A helical protein surface poses a mixed chemical problem: a binder must cover exposed hydrophobic side chains while finding partners for the hydroxyls, amides and charges between them. The site considered here, on a BON domain of the Escherichia coli outer membrane lipoprotein DolP, set a tryptophan and several aliphatic residues among polar and basic neighbours. The binder was a 126-residue nanobody.

Target sequence: NDTWITTKVRSQLLTSDLVKSSNVKVTTENGEVFLMGLVTEREAKAAADIASRVSGVKRVTTAFTFIK

Starting nanobody: QVQLVESGGGLVQAGGSLRLSCAASGLTSRILAMAWFRRAPGKEREFVAAIIGKGGITYYADSVKGRFTISRDHAKNTVSLQMNSLRPEDTAVYYCAAGAVISTGPDGGLEVEDYWGQGTRVTVSA

Here is the predicted structure of the unmutated complex.
Amino acid sequence: NDTWITTKVRSQLLTSDLVKSSNVKVTTENGEVFLMGLVTEREAKAAADIASRVSGVKRVTTAFTFIK
Amino acid sequence: QVQLVESGGGLVQAGGSLRLSCAASGLTSRILAMAWFRRAPGKEREFVAAIIGKGGITYYADSVKGRFTISRDHAKNTVSLQMNSLRPEDTAVYYCAAGAVISTGPDGGLEVEDYWGQGTRVTVSA
Repeated sequence: NDTWITTKVRSQLLTSDLVKSSNVKVTTENGEVFLMGLVTEREAKAAADIASRVSGVKRVTTAFTFIK
Repeated sequence: QVQLVESGGGLVQAGGSLRLSCAASGLTSRILAMAWFRRAPGKEREFVAAIIGKGGITYYADSVKGRFTISRDHAKNTVSLQMNSLRPEDTAVYYCAAGAVISTGPDGGLEVEDYWGQGTRVTVSA
């Protein structure tokens, strides 16, 4: 279920020290998680890794705008 | 390592109310989010409601918004589902779910797995 996947991804991002979760928008469609927002490249990599490790995620697609 | 036990199911008339409870035990400090799902006879399991984190952010399926309320007792690792204005189509086995971090994956990263209770039956008579 896409809502449950979004919920788990958002919760893991909230607890992470690697990325500021308020800067990351999460949506999920058919098991594919989409990550968007204004983040550093390092933060983008961390957010994608976090999302990919959540049960039910089939694929992670990022559409970040990089800041410095 | 997380065990979930649901309670509170039963028979109720349409328009009535019922409160489900789910108690978590085991490695409960690793729980990121808890949810309720349901499965009606002959149908796939569908999402009902979820609650996350210390902030208690909640999510609901459109079919239950305004009628069902999910809540959480962090001290006891218990999640409840208050079901009001029940309809015959709410008849289902209701399952508690938890998403929890396990300590390692193949590369040492933190993995999130799903844990499920055995379910509690809710029957709403016309």

Every structure and every effect on binding described here came from computation, not experiment. Numbering runs sequentially along each chain rather than by an antibody scheme, and residues belong to the binder unless identified as the target's.

In the starting model, A33, A35, F37 and A50 surrounded target W4, while I52 and Y59 lay along the same helix. From CDR3, D107 and E111 formed salt bridges with target R53, and D114 paired with target K8. A script made each candidate by swapping residues in the incumbent, the best design so far.

With A33P, G53F and G99L in place, predicted binding was weaker than for the starting design. A33 had rested against target W4, while G53 grazed target S11 and G99 grazed target W4 and K8. Proline restricts the backbone and the other swaps add bulk, but the candidate could not be placed reliably, so the cause remained uncertain.

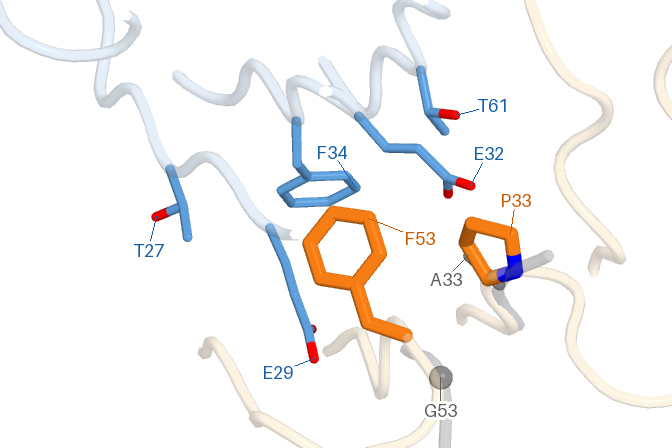
G53F and A33P near target E32, F34 and T61, with the old binder laid onto the new pose, old side chains gray, new ones orange and target residues blue. Here and below, any dashes link polar atoms that lie close in one sampled model; only those that persist from model to model count as bonds in the text.

In this model, A35K, A50Y, G53D and A97W appeared to leave the nanobody far worse at binding. All the replaced alanines had been on or near target W4. No credible pose emerged, perhaps because larger side chains left too little room for its indole ring.

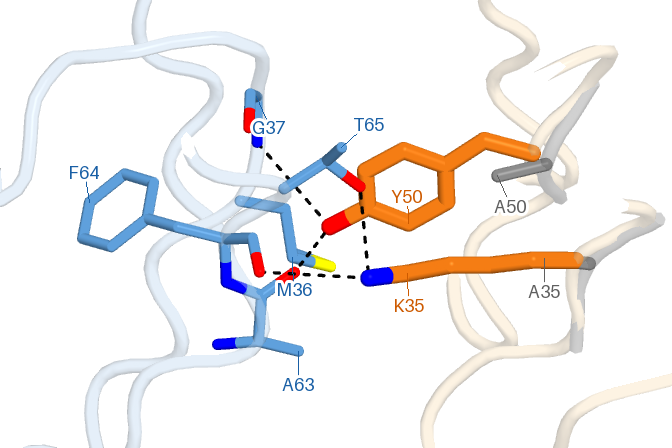
A50Y and A35K near target M36, F64 and T65, with the old binder overlaid on the new pose.

Given A33P, G99L and E111R, the nanobody was predicted to bind much less readily. Besides altering the surroundings of target W4, this set put a positive charge where E111 had paired with target R53. The new contacts were too uncertain to interpret.

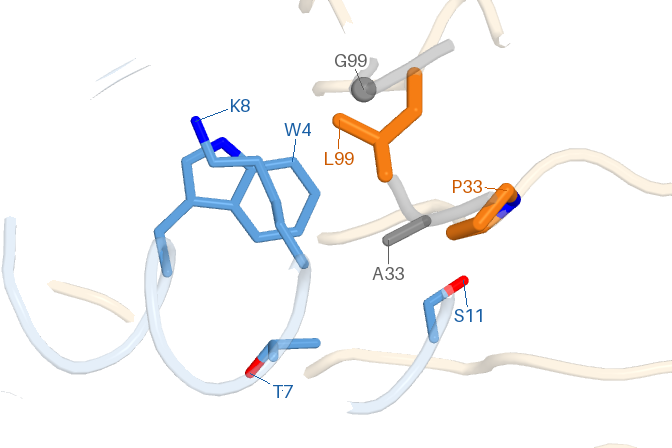
G99L and A33P with target W4, T7, K8 and S11.

For A33W, V101H, D107E and G109Q, computed binding was far lower. V101 and G109 had been marginal to the interface, and D107E kept the charge that had faced target R53. Crowding of target W4 by the new tryptophan was a plausible cause, though no dependable pose was available to confirm it.

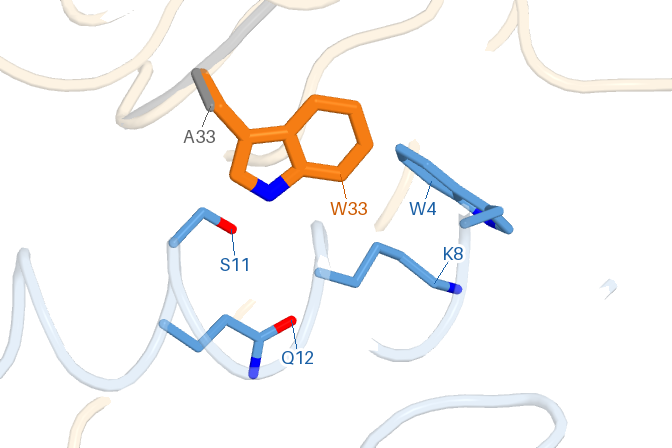
A33W near target W4, K8, S11 and Q12, with the old binder overlaid on the new pose.

With I52T, A98W and G109Y in place, predicted binding was stronger, and this candidate became the incumbent. Where G109 had hardly reached target R53, tyrosine lay against target Q12, I50 and R53 and hydrogen-bonded to the backbone of target R53 and V54. T52 kept contact with target S11 and exchanged target T7 for target R10 and L14, whereas W98 found no lasting partner. E111 and V112 gave up contacts around target R53. The tyrosine, offering both a broad ring and a hydroxyl, seemed the likeliest contributor, but its effect was not isolated.

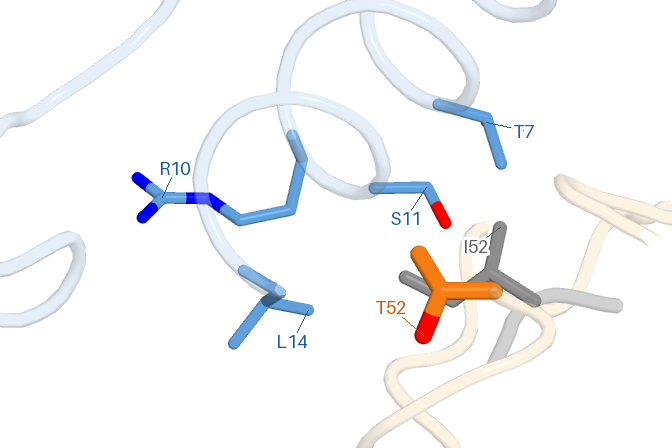
I52T with target T7, R10, S11 and L14.

T52I, K54R and G99H appeared to make the modelled nanobody a poorer binder. H99 reached target W4 and K8 and hydrogen-bonded to target Q12, while I52 kept the threonine's partners. However, the pose shifted, R54 lacked the lysine's hydrogen bond to the backbone of target L14, and L32 lost its backbone hydrogen bond to target S11. These losses may have outweighed the gains.

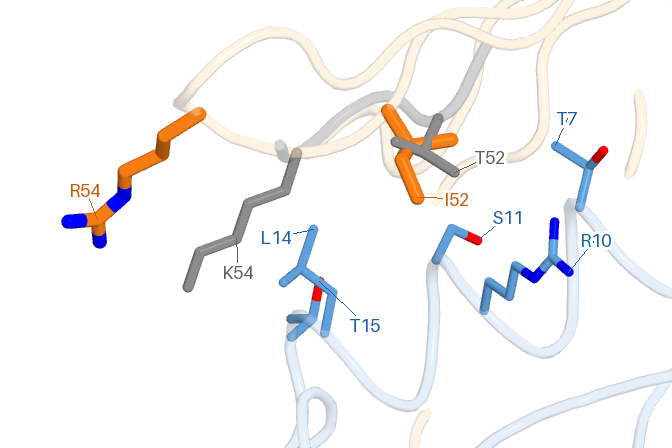
T52I and K54R with target R10, S11, L14 and T15.

Carrying K54R, G99H, E111R and V112T, the nanobody was predicted to bind slightly more readily, and all four swaps were kept. H99 made the same contacts as in the previous candidate, but this time R54 held the backbone of target L14. T112, with a hydroxyl that valine lacks, hydrogen-bonded to target Q12, and R111 made no steady contact. Y109 also gained packing against target L18 and a hydrogen bond to target D49. The small gain could not be assigned to any one swap.

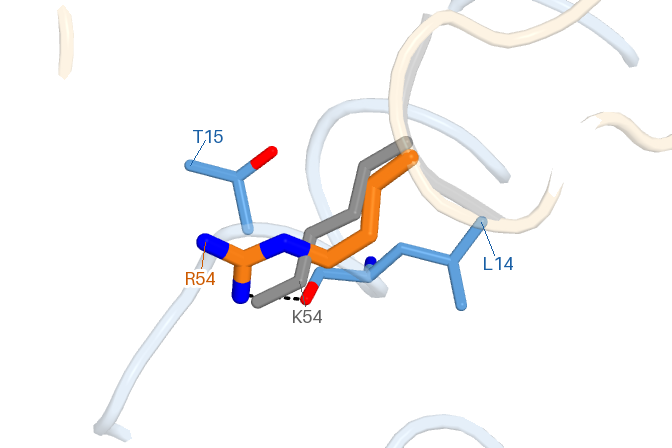
K54R with target L14 and T15.

For A33P, T52I, Y109G and D114E, predicted binding fell far below the incumbent's. This set removed the ring that had covered target L18, D49, I50 and R53, lengthened the acid paired with target K8, and put proline beside target W4. Without a trustworthy pose, these liabilities could not be separated.

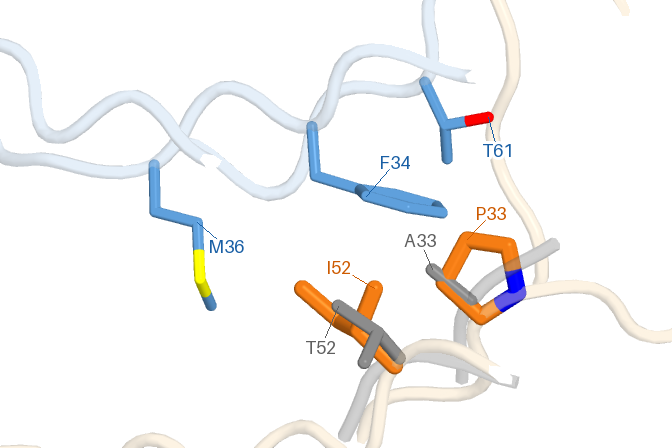
T52I and A33P near target F34, M36 and T61, with the old binder overlaid on the new pose.

In the model, A33I, Y59Q and L110T left the nanobody much worse at binding. L110 had only brushed target T15, but Y59 had spanned target T3, T6 and T7. Losing that flat ring, or adding a branched side chain beside target W4, might explain why no convincing complex was found.

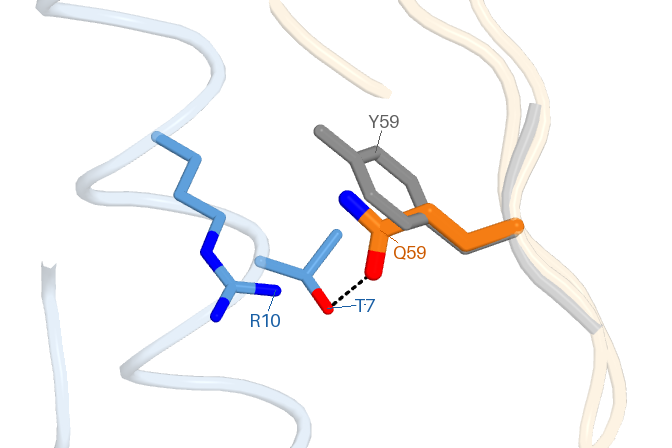
Y59Q near target T7 and R10, with the old binder overlaid on the new pose.

With M34V, A50M and H99E, the nanobody was expected to bind less readily. Position 34 had little contact before or after. E99 stayed against target W4 and K8 but hydrogen-bonded to target S11 instead of target Q12. Whereas A50 had touched target W4 and T7, methionine lay against target R10, S11 and L14, and in the shifted pose A33 and A35 lost target W4. The longer side chain may not have fitted the alanine's space.

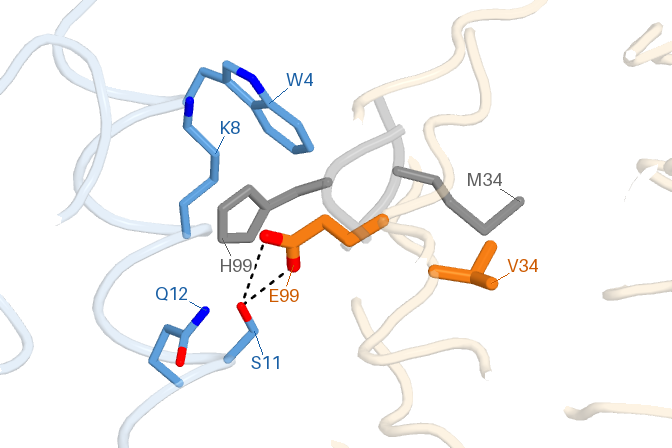
H99E and M34V with target W4, K8, S11 and Q12.

For T52I alone, computed binding held about steady, and the incumbent kept its threonine. Both side chains touched target S11 and L14. Isoleucine added target R10, but A50 lost target W4 and T7. Either β-branched residue apparently suited the position, suggesting that the hydroxyl was dispensable.

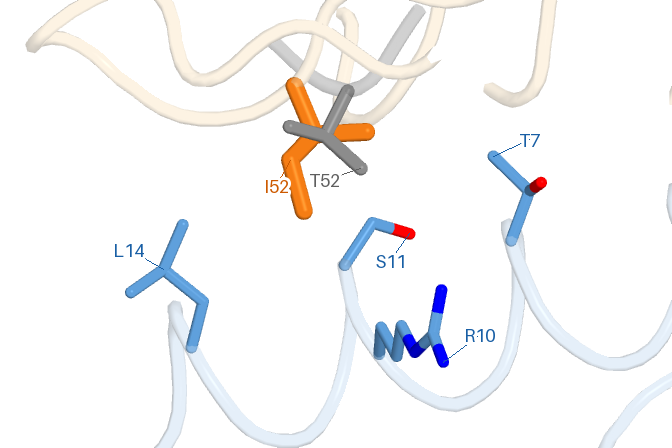
T52I with target T7, R10, S11 and L14.

With A50L, T52V and D114Q in place, predicted binding was far weaker. Valine resembles both residues tolerated at position 52, so suspicion fell on the other swaps: leucine added bulk beside target W4 and T7, and neutral glutamine could not preserve the salt bridge to target K8. The pose was too doubtful to test either idea.

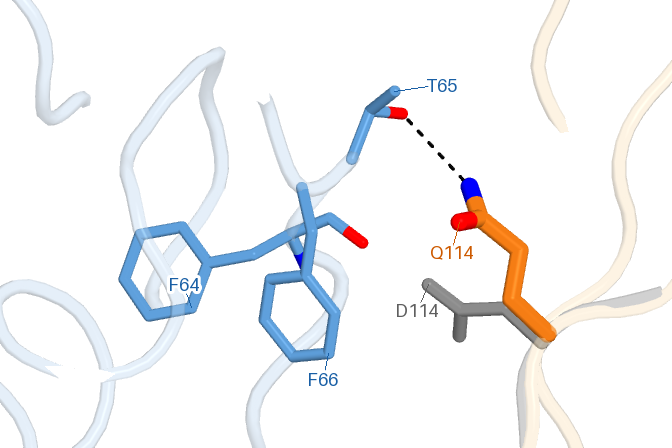
D114Q near target F64, T65 and F66, with the old binder overlaid on the new pose.

A33P, R54K, W98A and H99L appeared to make the modelled nanobody a far poorer binder. R54 had held target L14, W98 had scarcely met the target, and leucine could not reproduce the hydrogen bond from H99 to target Q12. Like the earlier candidates containing A33P, this one had no well-defined placement.

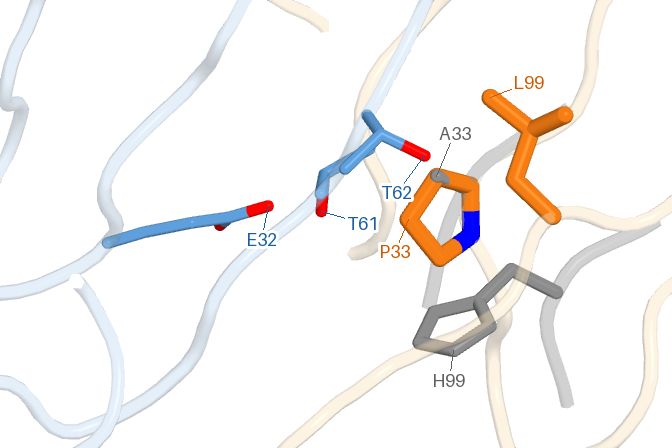
H99L and A33P near target E32, T61 and T62, with the old binder overlaid on the new pose.

Given A50Y, T52H and Y59D, the nanobody was predicted to bind far less readily. These CDR2 positions had followed the target helix from its T3 to its L14. Introducing rings at the compact positions while removing the ring at 59 probably spoiled that fit, although no reliable new contacts could be read.

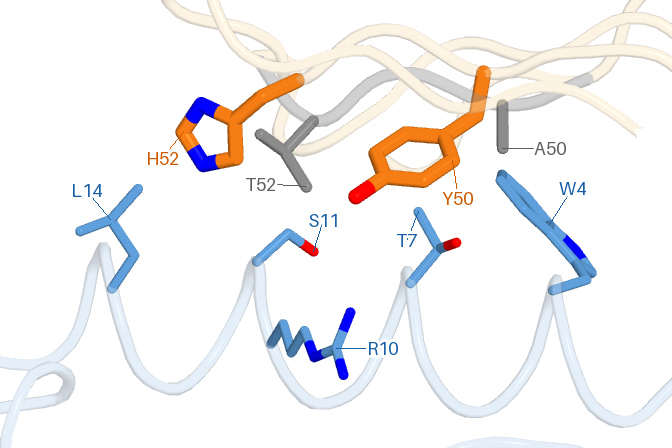
T52H and A50Y with target W4, T7, R10, S11 and L14.

For T52H, Y59D, D107Y and Y109L, computed binding was much lower. H52 and D59 made hydrogen bonds to target S11 and T7, respectively, but Y107 forfeited the salt bridge to target R53. L109 retained some packing while losing target I50 and the hydrogen bond to target D49, and R54 let go of target L14. The new hydrogen bonds apparently did not repay these losses.

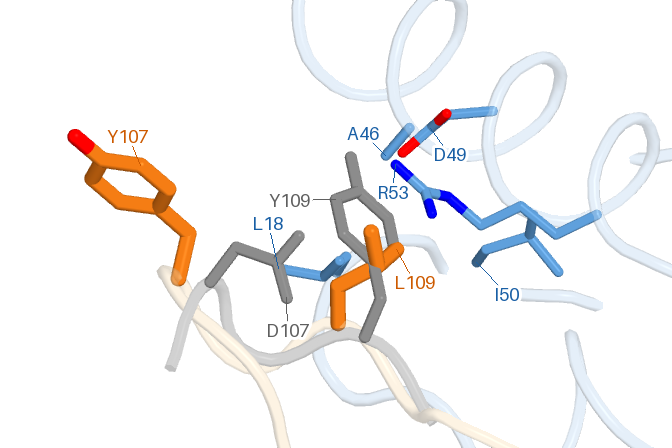
Y109L and D107Y with target L18, A46, D49, I50 and R53.

With L110Q in place, predicted binding was about the same, and the incumbent stood. Leucine had skimmed target T15, and glutamine merely skimmed target Q12 and T15, as expected of a peripheral position. The salt bridge from D107 to target R53 disappeared without evident cost, a reminder that not every modelled contact is essential.

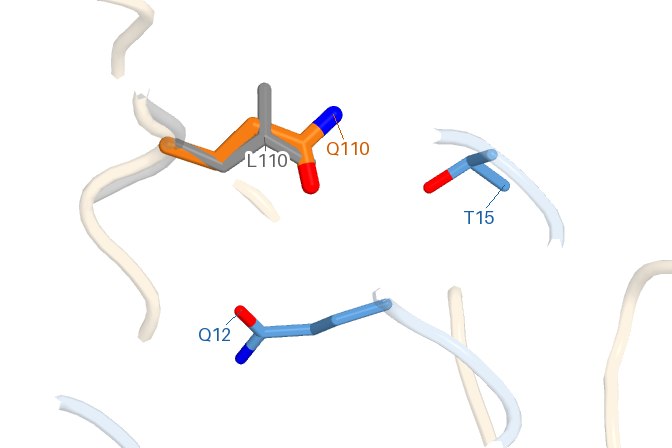
L110Q with target Q12 and T15.

In this model, R54K, W98A, H99G and Y109G, all returns to starting residues, left the nanobody worse at binding. K54 still touched target L14 but lacked the hydrogen bond to its backbone. The glycines could replace neither the histidine's contacts with target W4, K8 and Q12 nor the tyrosine's coverage around target D49 and I50, which plausibly accounted for the decline.

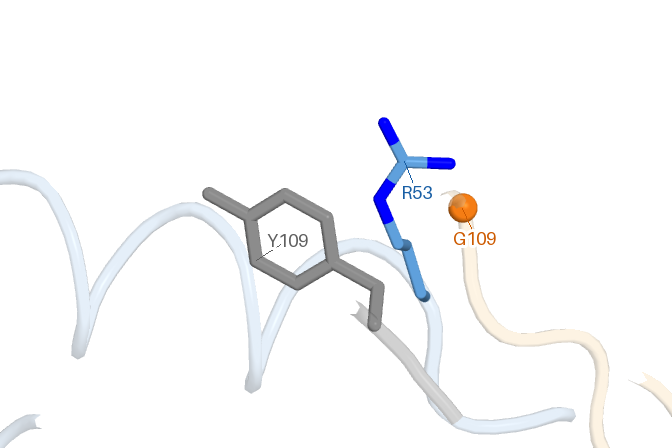
Y109G near target R53, with the old binder overlaid on the new pose.

Carrying W98A alone, the nanobody was predicted to bind far more readily, and it became the incumbent. Both side chains only grazed target W4, and L32 lost its contact with target T15, so the contacts did not explain the gain. The tryptophan may have strained the base of CDR3. It had arrived in a successful group of swaps and had been removed in unsuccessful ones, so only the single swap exposed its cost.

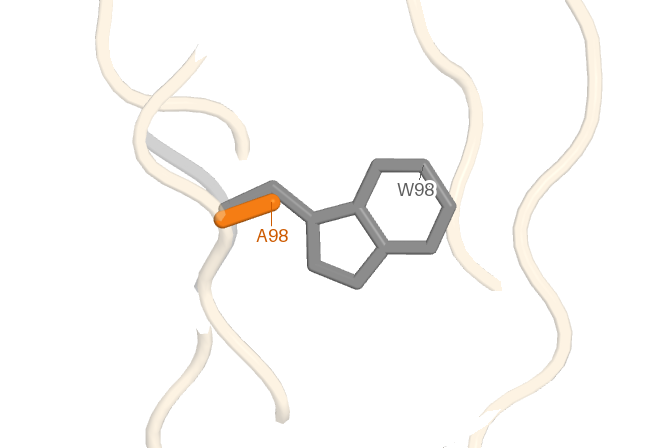
W98A, with no target residue close enough to be drawn.

This candidate was the best overall, differing from the start by I52T, K54R, G99H, G109Y, E111R and V112T. Its predicted binding was far better than the starting design's, and its interface was modelled with moderate confidence.

Final nanobody: QVQLVESGGGLVQAGGSLRLSCAASGLTSRILAMAWFRRAPGKEREFVAAITGRGGITYYADSVKGRFTISRDHAKNTVSLQMNSLRPEDTAVYYCAAHAVISTGPDGYLRTEDYWGQGTRVTVSA

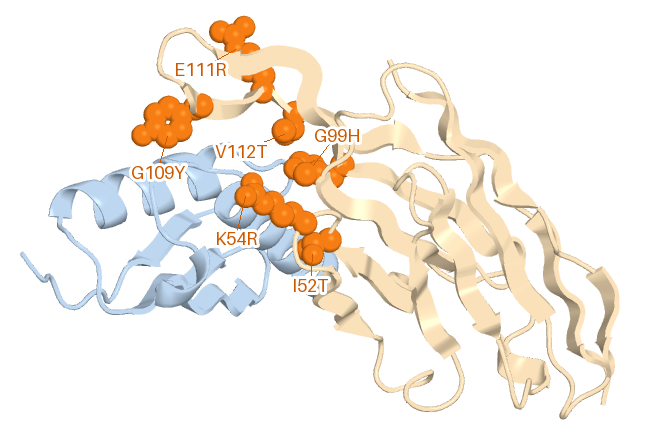
The whole final complex, with the target pale blue, the binder pale orange and side chains that differ from the start as orange spheres.

Taken together, the predictions favored a binder that left room for target W4, with alanines at 33, 35 and 50 and the rings of F37 and F47 alongside. Along that helix, they favored tyrosine at 59 and accepted threonine or isoleucine at 52, with R54 against target L14. In CDR3, the preferred combination placed H99 against target W4 and K8, hydrogen bonds from H99 and T112 to target Q12, and the acid D114 opposite target K8. Y109 covered target L18, I50 and R53 while hydrogen-bonding to target D49. D107 paired with target R53 but seemed less critical, and position 110 tolerated leucine or glutamine.

The predictions disfavored proline at 33, added bulk at 33, 35 or 50, and replacement of Y59, Y109 or D114, although all of that evidence came from grouped swaps. The clearest single thing to avoid was tryptophan at 98, where a small alanine gave much stronger predicted binding.